The starting design is a 90-residue minibinder modelled against a molybdate transport system regulatory protein from Lachnospiraceae, or possibly one domain of it. All structures and outcomes here are computed, so every change in binding is a prediction rather than a measurement.

Target sequence: MNYNYKVWLVNDDNVKFFGTGPMNLLKKTNELGSLNKAAQEMNMSYSKAFALIKKCENELSTKLLIRQVGGRDGGGSYITEEAKEFIQKYDDFNRRSNDAIKKIYNEIF

Starting design: SSEDSSEEEVAAARELLNELFDILEELAERVYENDDDFDDDDDELAQVVNEGFNELFDFLDRNRGREIDAEEVAELVERIVRRVRRALEQ

Backbone model:
């Protein structure tokens, strides 16, 4: 017997705006220098990838991604320092939440 | 500045491409605005916007390392905008 769970961030209206999808897009964009390539690796259209990141930006009132002219693929992008900080916070939240839930699970079952 | 597009025409074409990117990105934002799980990939507008991005990136790949042809850009932009406008009217 084991357990599973998911955690994601919501705004004040309980609308999801951040989770592992947007986080992986930002991480892959940082590695690849291109949101389009990151989306391709995730089997996601560019439009969906852009919309996911833009939703995060709107909810955080912060730029996470910048489209850069003349990138190696004709249209590159990079993530901001704010994006790197937010990813780090989300990773920490996710890890510490998992540790806490695991402890509760082991106490109950 | 000879039989190819002039420097001014190339600059205007590049600006037009960026404007089209901005329009498609705004539309992508609208398509997925009301969907928490982004399950609207089968939406007609979503499909047209996705096709537009695919054409844009394909155009940029084909023209990597070459000077942009202003007439080809105008035809590309007109074609994409016409399809988007038609989808919005439905």
């Amino acid at each position: 017997m084991n357990y599973n769970y998911k955690v994601w961030l919501v705004n004040d209206d309980n609308v999801k705006f951040f989770g592992t999808g947007p986080m992986n897009l930002l991480k892959k964009t940082n590695e690849l220098g291109s949101l389009n390539k990151a989306a391709q690796e995730m089997n996601m259209s560019y439009s969906k990838a852009f919309a996911l990141i833009k939703k995060c930006e709107n909810e955080l009132s912060t730029k996470l991604l910048i489209r850069q002219v003349g990138g190696r693929d004709g249209g590159g992008s990079y993530i901001t320092e704010e994006a790197k900080e937010f990813i780090q916070k989300y990773d920490d939240f996710n890890r510490r939440s998992n540790d806490a839930i695991k402890k509760i699970y082991n106490e109950i079952f | 500045s000879s039989e190819d597009s002039s420097e001014e025409e190339v600059a205007a074409a590049r600006e037009l491409l960026n404007e089209l990117f901005d329009i498609l990105e705004e539309l992508a934002e609208r398509v997925y605005e009301n969907d928490d799980d982004f399950d609207d990939d089968d939406d007609e507008l979503a499909q047209v916007v996705n096709e537009g991005f695919n054409e844009l990136f394909d155009f940029l790949d084909r023209n990597r390392g070459r000077e942009i042809d202003a007439e080809e850009v105008a035809e590309l932009v007109e074609r994409i905008v016409r399809r988007v406008r038609r989808a919005l009217e439905q």

The binder presents two helices to the target. On the first, F21, D22 and E25 gather around the target's R67, while A28, E29 and Y32 follow the target helix from S47 to N58. On the second, N50, F53 and F57 meet the target's S47, Y46 and N36, and L60 reaches its G74. Each round edits the best design so far, called the parent.

## Round 1: F57Y

The binder's F57 rests against the target's N36 and Y46. The prediction places F57Y below the parent. Tyrosine keeps both contacts and hydrogen-bonds to Y46, but the binder's E25 loses its own bond to Y46, and N50 trades its bond to target S47 for one to the Y46 backbone. The added hydroxyl may disturb an existing polar network.

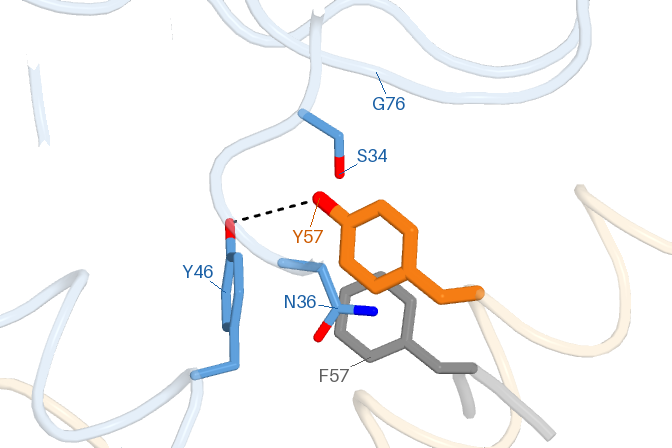
F57Y beside target N36 and Y46, with the old side chain gray, the new one orange and target residues blue. Throughout, dashed lines are the polar contacts of just the one model drawn; the text counts only contacts that most of the models share.

## Round 2: D37A+N50R+F53W

In the binder, D37 grazes target K48, N50 hydrogen-bonds to S47, and F53 lies against Y46 and S47. The computed result is much poorer binding. No reliable bound arrangement emerges. Two enlarged side chains could crowd the surface around S47, although the three edits cannot be separated.

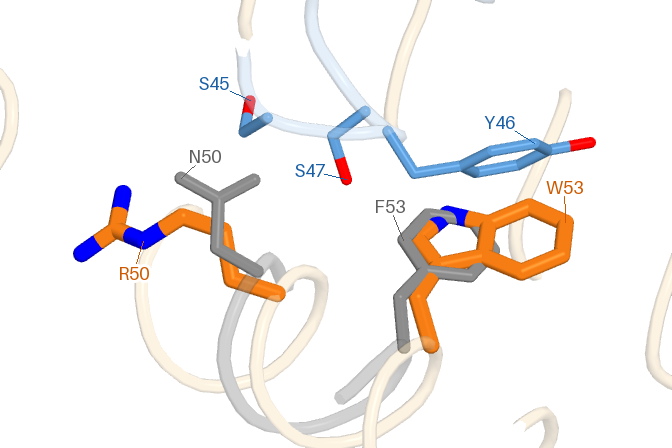
F53W and N50R near target S45, Y46 and S47.

## Round 3: F21Y

The binder's F21 leans on target R67. With F21Y, the binder is expected to bind worse. The new ring also reaches target V69 and Y46, hydrogen-bonding to the latter, while the bonds from binder E25 to Y46 and binder N50 to S47 disappear. As in round 1, an extra hydroxyl seems to compete for Y46.

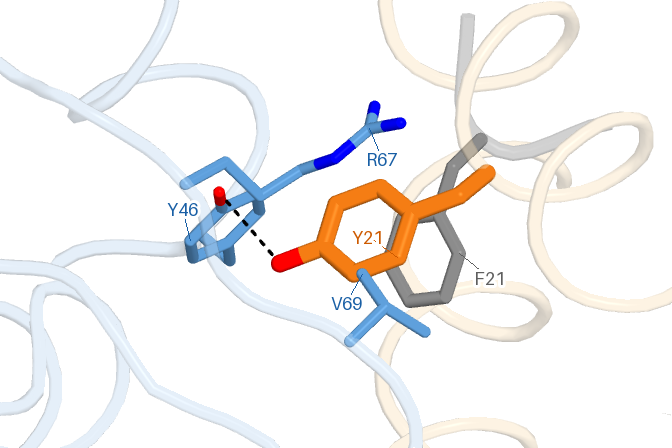
F21Y with target Y46, R67 and V69.

## Round 4: E29D+Y32Q+D37E

Binder E29 touches target K54 and hydrogen-bonds to N58, Y32 covers S47, K48 and A51, and D37 brushes K48. The predicted effect on binding is negative. D29 scarcely reaches K54, Q32 retains only A51, and E37 finds no lasting partner. Reduced coverage of the target helix is a plausible cause.

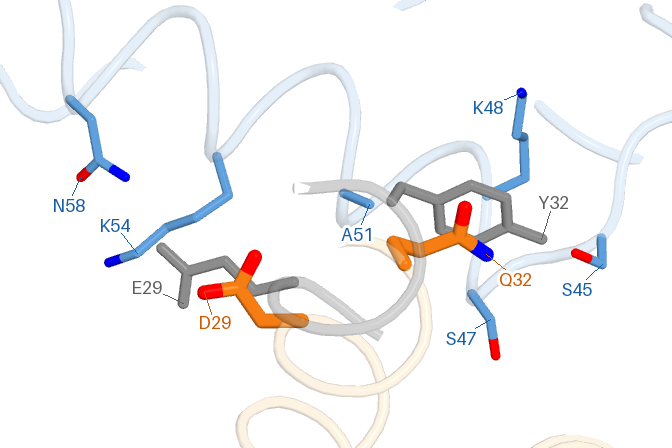
Y32Q and E29D facing target S47, K48, A51, K54 and N58.

## Round 5: E29Y+N34A+N50D

Binder E29 again starts against target K54 and N58, N34 has no persistent target contact, and N50 bonds to S47. This combination is predicted to stand far above the parent, and it becomes the new parent.

Y29 keeps the hydrogen bond to N58 and spreads across A51, K54 and K55, where a flat ring suits the alanine methyl and the hydrocarbon stems of the lysines. D50 preserves the S47 bond and adds a negative charge that may complement this lysine-rich face. A34 stays out of contact. The tyrosine makes the most visible change, but this round cannot apportion the gain.

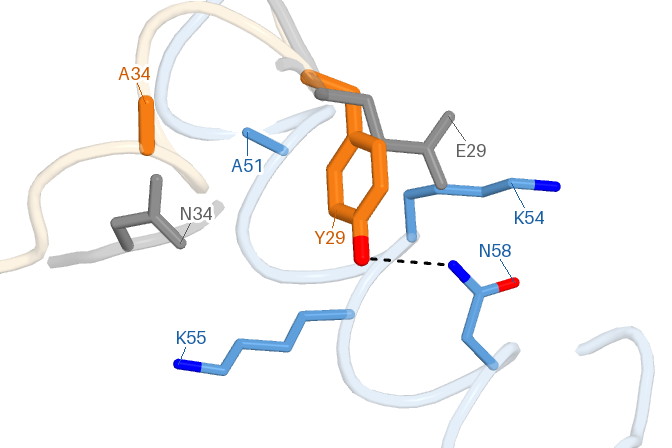
E29Y and N34A, shown with target A51, K54, K55 and N58.

## Round 6: V49N+D50Q+F53H

All three binder positions border target S47: V49 skims it, D50 bonds to it, and F53 covers it along with Y46. The model's verdict is much poorer binding. Every new residue hydrogen-bonds to S47, yet contacts vanish elsewhere, between binder Y29, L60 and G65 and target A51, V69 and R72, respectively. The added bonds probably fail to repay the lost charge and nonpolar surface.

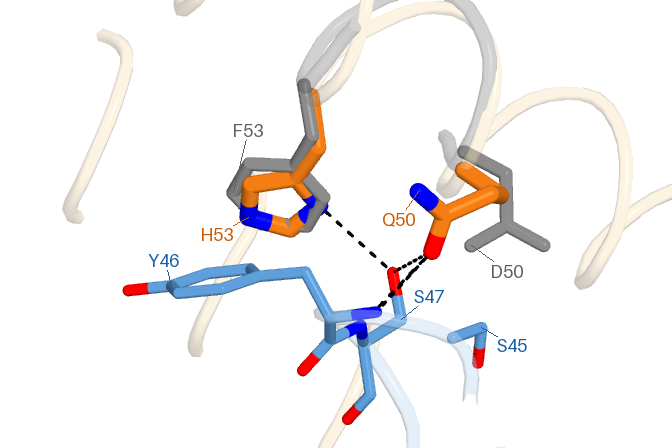
D50Q and F53H around target S45, Y46 and S47.

## Round 7: R14L+N18V+D50H

Binder R14 hydrogen-bonds to the backbone of target G70, N18 bonds to R67, and D50 to S47. If these edits are made, the binder is predicted to bind worse. L14 hardly meets G70, V18 settles against V69, and H50 against S45. Binder L60 and G65 also lose hold of target V69 and R72. Giving up hydrogen bonds at all three positions likely outweighs the new packing.

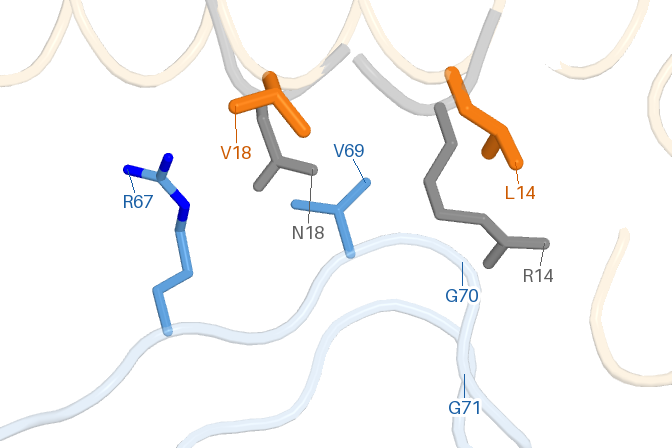
N18V and R14L beside target R67, V69, G70 and G71.

## Round 8: D61P

D61, in the binder's second helix, has no regular partner on the target. The modelled effect of D61P is negative. Proline makes no contact either, but neighbouring L60 comes away from target V69. Since proline cannot donate a backbone hydrogen bond, it may distort the helix that positions L60.

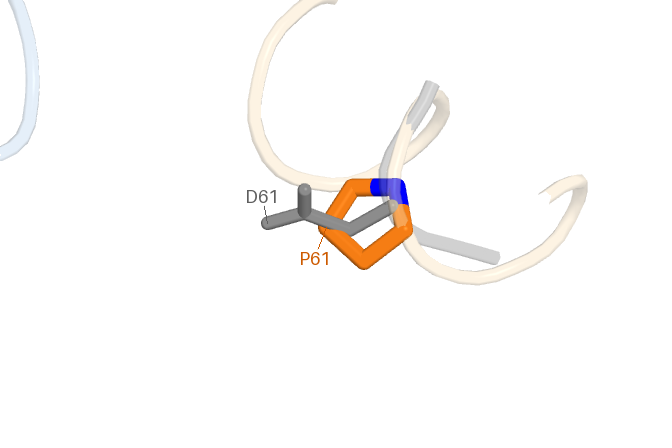
D61P, with no target residue close enough to be drawn.

## Round 9: F21L

In the parent, binder F21 sits against both R67 and V69 of the target. F21L falls far below the parent in predicted binding. Leucine touches the same two residues, but binder N18 loses a hydrogen bond to R67. A flat aromatic ring may hold the arginine in place better than a branched side chain does.

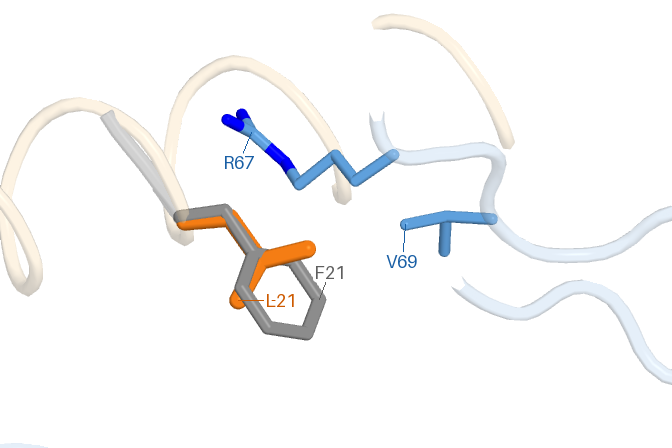
F21L against target R67 and V69.

## Round 10: Y29L

Binder Y29 spans target A51, K54 and K55 and bonds to N58. For Y29L, the prediction is much poorer binding. Leucine contacts F50, A51 and K54 of the target but misses K55 and N58. This single edit shows that the tyrosine matters in this parent, probably for its breadth and hydroxyl as well as its hydrophobicity.

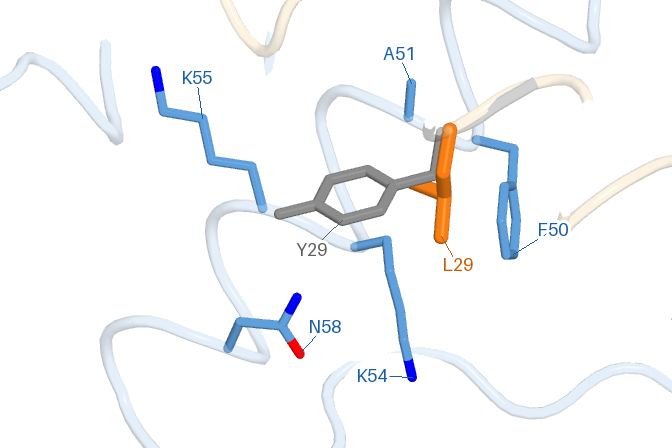
Y29L with target F50, A51, K54, K55 and N58.

## Round 11: V10D+F21L+G65S

Binder V10 makes no sustained target contact, F21 lies on R67 and V69, and G65 forms a backbone-to-backbone hydrogen bond with R72. So edited, the binder is expected to bind far worse. D10 and S65 engage nothing steadily, L21 keeps only R67, and binder N18 loses its bonds to that arginine. F21L alone carries a large predicted penalty, so the cost of the other edits is unclear.

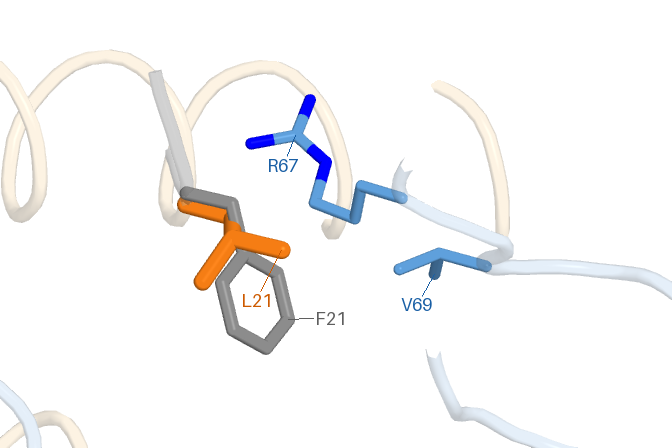
F21L near target R67 and V69.

## Round 12: D22E+E25Q+F57L

Binder D22 and E25 both form salt bridges with target R67. E25 also bonds to Y46 and touches F50, while F57 meets N36 and Y46. The computed effect is strongly negative, and the binder cannot be placed with confidence. Neutralizing one acid, lengthening the other and removing a ring could together undermine the grip on R67 and Y46.

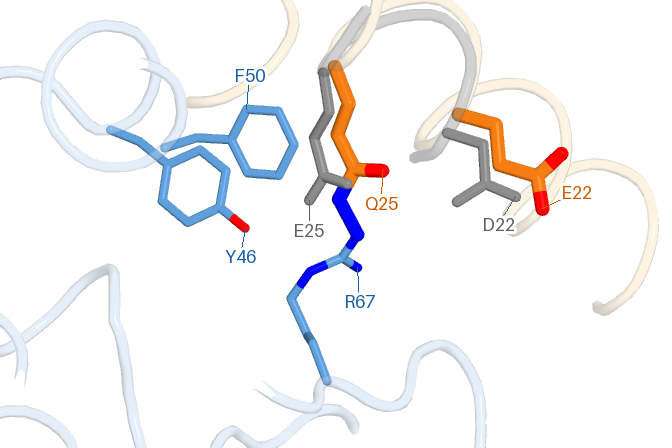
E25Q and D22E beside target Y46, F50 and R67.

## Round 13: R14Q+D50L+R66M

Binder R14 bonds to the backbone of target G70, D50 bonds to S47, and R66 just reaches R72. Modelling puts this variant below the parent. Only glancing contacts remain: Q14 with G70 and G71, L50 with S45 and S47, and M66 with G71. As in round 7, the missing hydrogen bonds are a likely explanation.

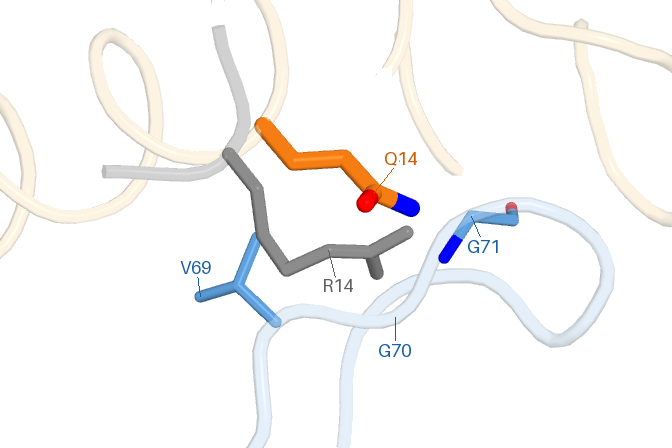
R14Q near target V69, G70 and G71.

## Round 14: L17I+D22R+F53Y

Binder L17 rests on target V69, D22 pairs with R67, and F53 covers Y46 and S47. The predicted outcome is much poorer binding, with no dependable placement on the target. D22R would set a positive charge opposite R67, making repulsion a reasonable suspect, though the other edits may contribute.

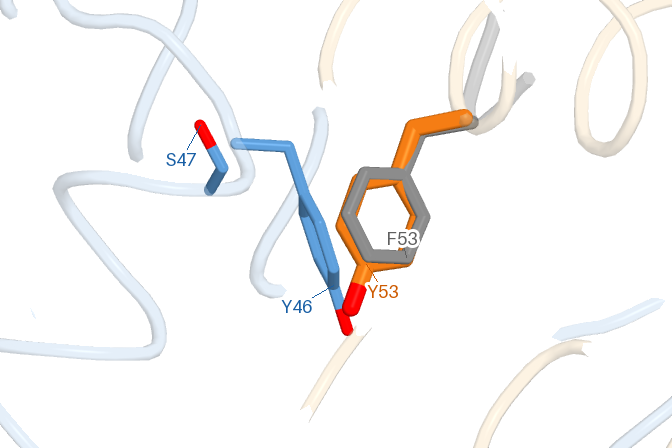
F53Y beside target Y46 and S47.

## Round 15: V49L

V49, in the binder's second helix, only grazes target S47. With V49L, the binder is predicted to bind better, and the edit is carried into the new parent. L49 touches S47 just as lightly, so the contacts do not explain the gain. Leucine generally suits helices better than valine and might steady the segment bearing D50 and F53.

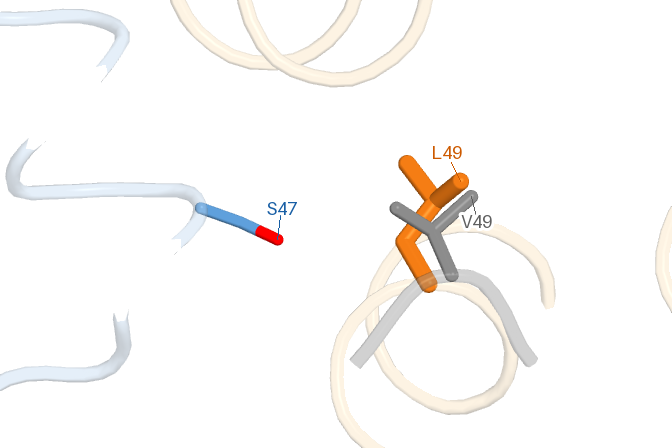
V49L next to target S47.

## Round 16: D22N+E25D+I68F

Binder D22 and E25 share target R67, with E25 also engaging Y46 and F50, while I68 has no stable target contact. The expected effect on binding is strongly negative. D25 keeps its salt bridge and its bond to Y46, and F68 lands on target V69, G70 and G71. However, N22 forms no salt bridge, binder N18 releases R67, and binder D36 loses a salt bridge to K55. The new packing apparently cannot offset these losses.

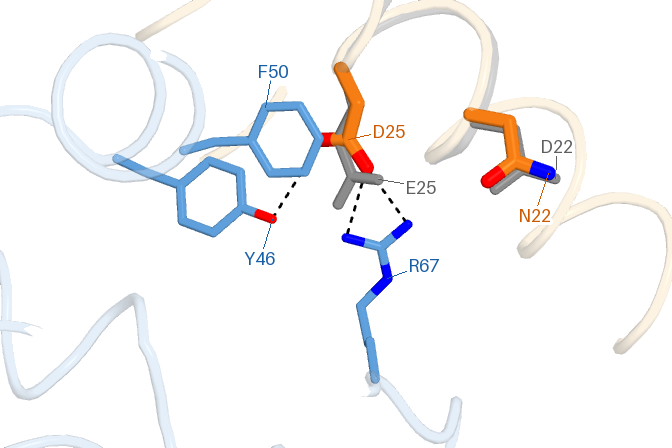
E25D and D22N with target Y46, F50 and R67.

## Round 17: F21W+D22W+L60N

Binder F21 contacts target R67 and V69, D22 pairs with R67, and L60 lies against V69 and G74. The prediction sets this trio far below the parent. The binder shifts: W21 moves to Y46 and G71, W22 lacks a partner, and N60 meets G71 and R72. Binder R14 also leaves target G70. Two bulky rings may be incompatible with the original fit around R67.

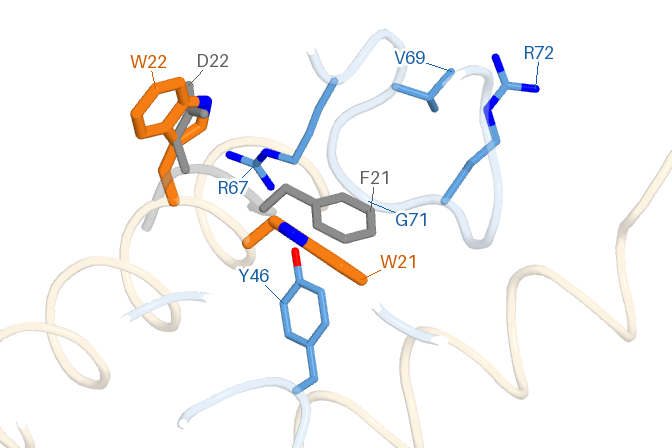
F21W and D22W among target Y46, R67, V69, G71 and R72.

## Round 18: F21Y+L49I+D50E

Binder F21 lies on target R67 and V69, L49 brushes S47, and D50 bonds to it. The computed result is much poorer binding. I49 remains peripheral, while E50 keeps the S47 bond and adds backbone bonds to Y46 and S47. Y21 again reaches Y46, and binder E25 stops packing against it. Crowding around Y46 would fit round 3, but the individual contributions are unresolved.

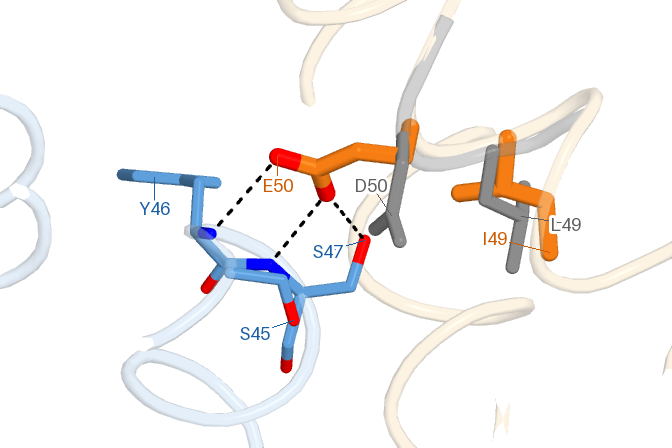
D50E and L49I beside target S45, Y46 and S47.

## Round 19: D22L+F57H+E67Q

Binder D22 forms a salt bridge with target R67, F57 meets N36 and Y46, and the binder's own E67 has no consistent target contact. With these edits, the binder is expected to bind worse. L22 scarcely touches R67, H57 keeps both neighbours, and Q67 remains unengaged. Binder F38 gains contacts with target K48 and A51, but L60 loses V69 and G74. The missing salt bridge and loosened packing probably outweigh that gain.

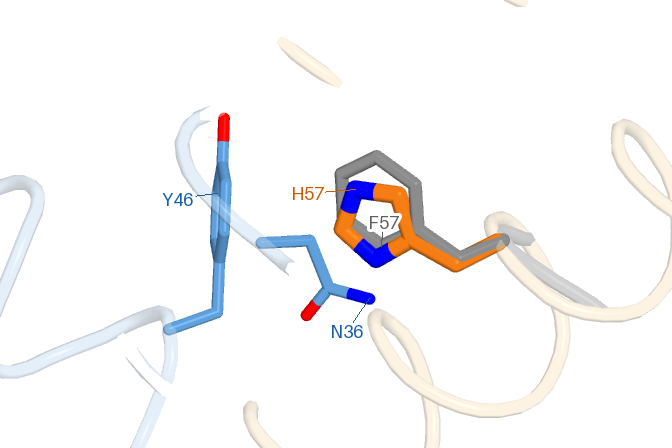
F57H against target N36 and Y46.

## The final design and what the target favors

The best design is that of round 15, carrying E29Y+N34A+V49L+N50D. It is predicted to bind far better than the starting design, with a confidently modelled interface.

Final design: SSEDSSEEEVAAARELLNELFDILEELAYRVYEADDDFDDDDDELAQVLDEGFNELFDFLDRNRGREIDAEEVAELVERIVRRVRRALEQ

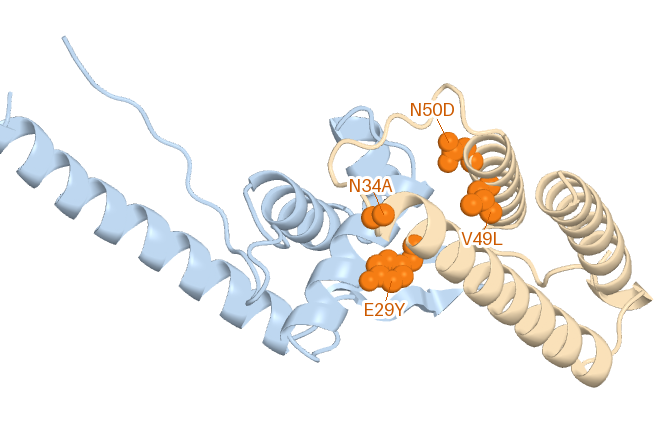
The whole final complex, with the target pale blue, the binder pale orange and side chains that differ from the start as orange spheres.

The predictions favor surrounding target R67 with phenylalanine at binder position 21, acids at 22 and 25, and a hydrogen-bonding asparagine at 18. Along the target's lysine-bearing helix, they favor tyrosine at 29, able to cover A51, K54 and K55 while reaching N58, with binder Y32 alongside. Near target Y46 and S47, they favor phenylalanines at 53 and 57, a short acid at 50 and leucine at 49. Binder R14 and G65 hydrogen-bond to the backbone of the target's glycine-rich loop, and L17 and L60 cover target V69. Single edits support the choices at 21, 29, 49 and 57, whereas the rest depend on combined edits or modelled contacts.

The predictions argue against extra hydroxyls at 21 or 57, leucine in place of the rings at 21 or 29, and proline at 61. Less directly, they discourage removing the acids facing target R67 or enlarging position 50. Above all, they disfavor new contacts that come at the expense of the existing network around target R67 and Y46.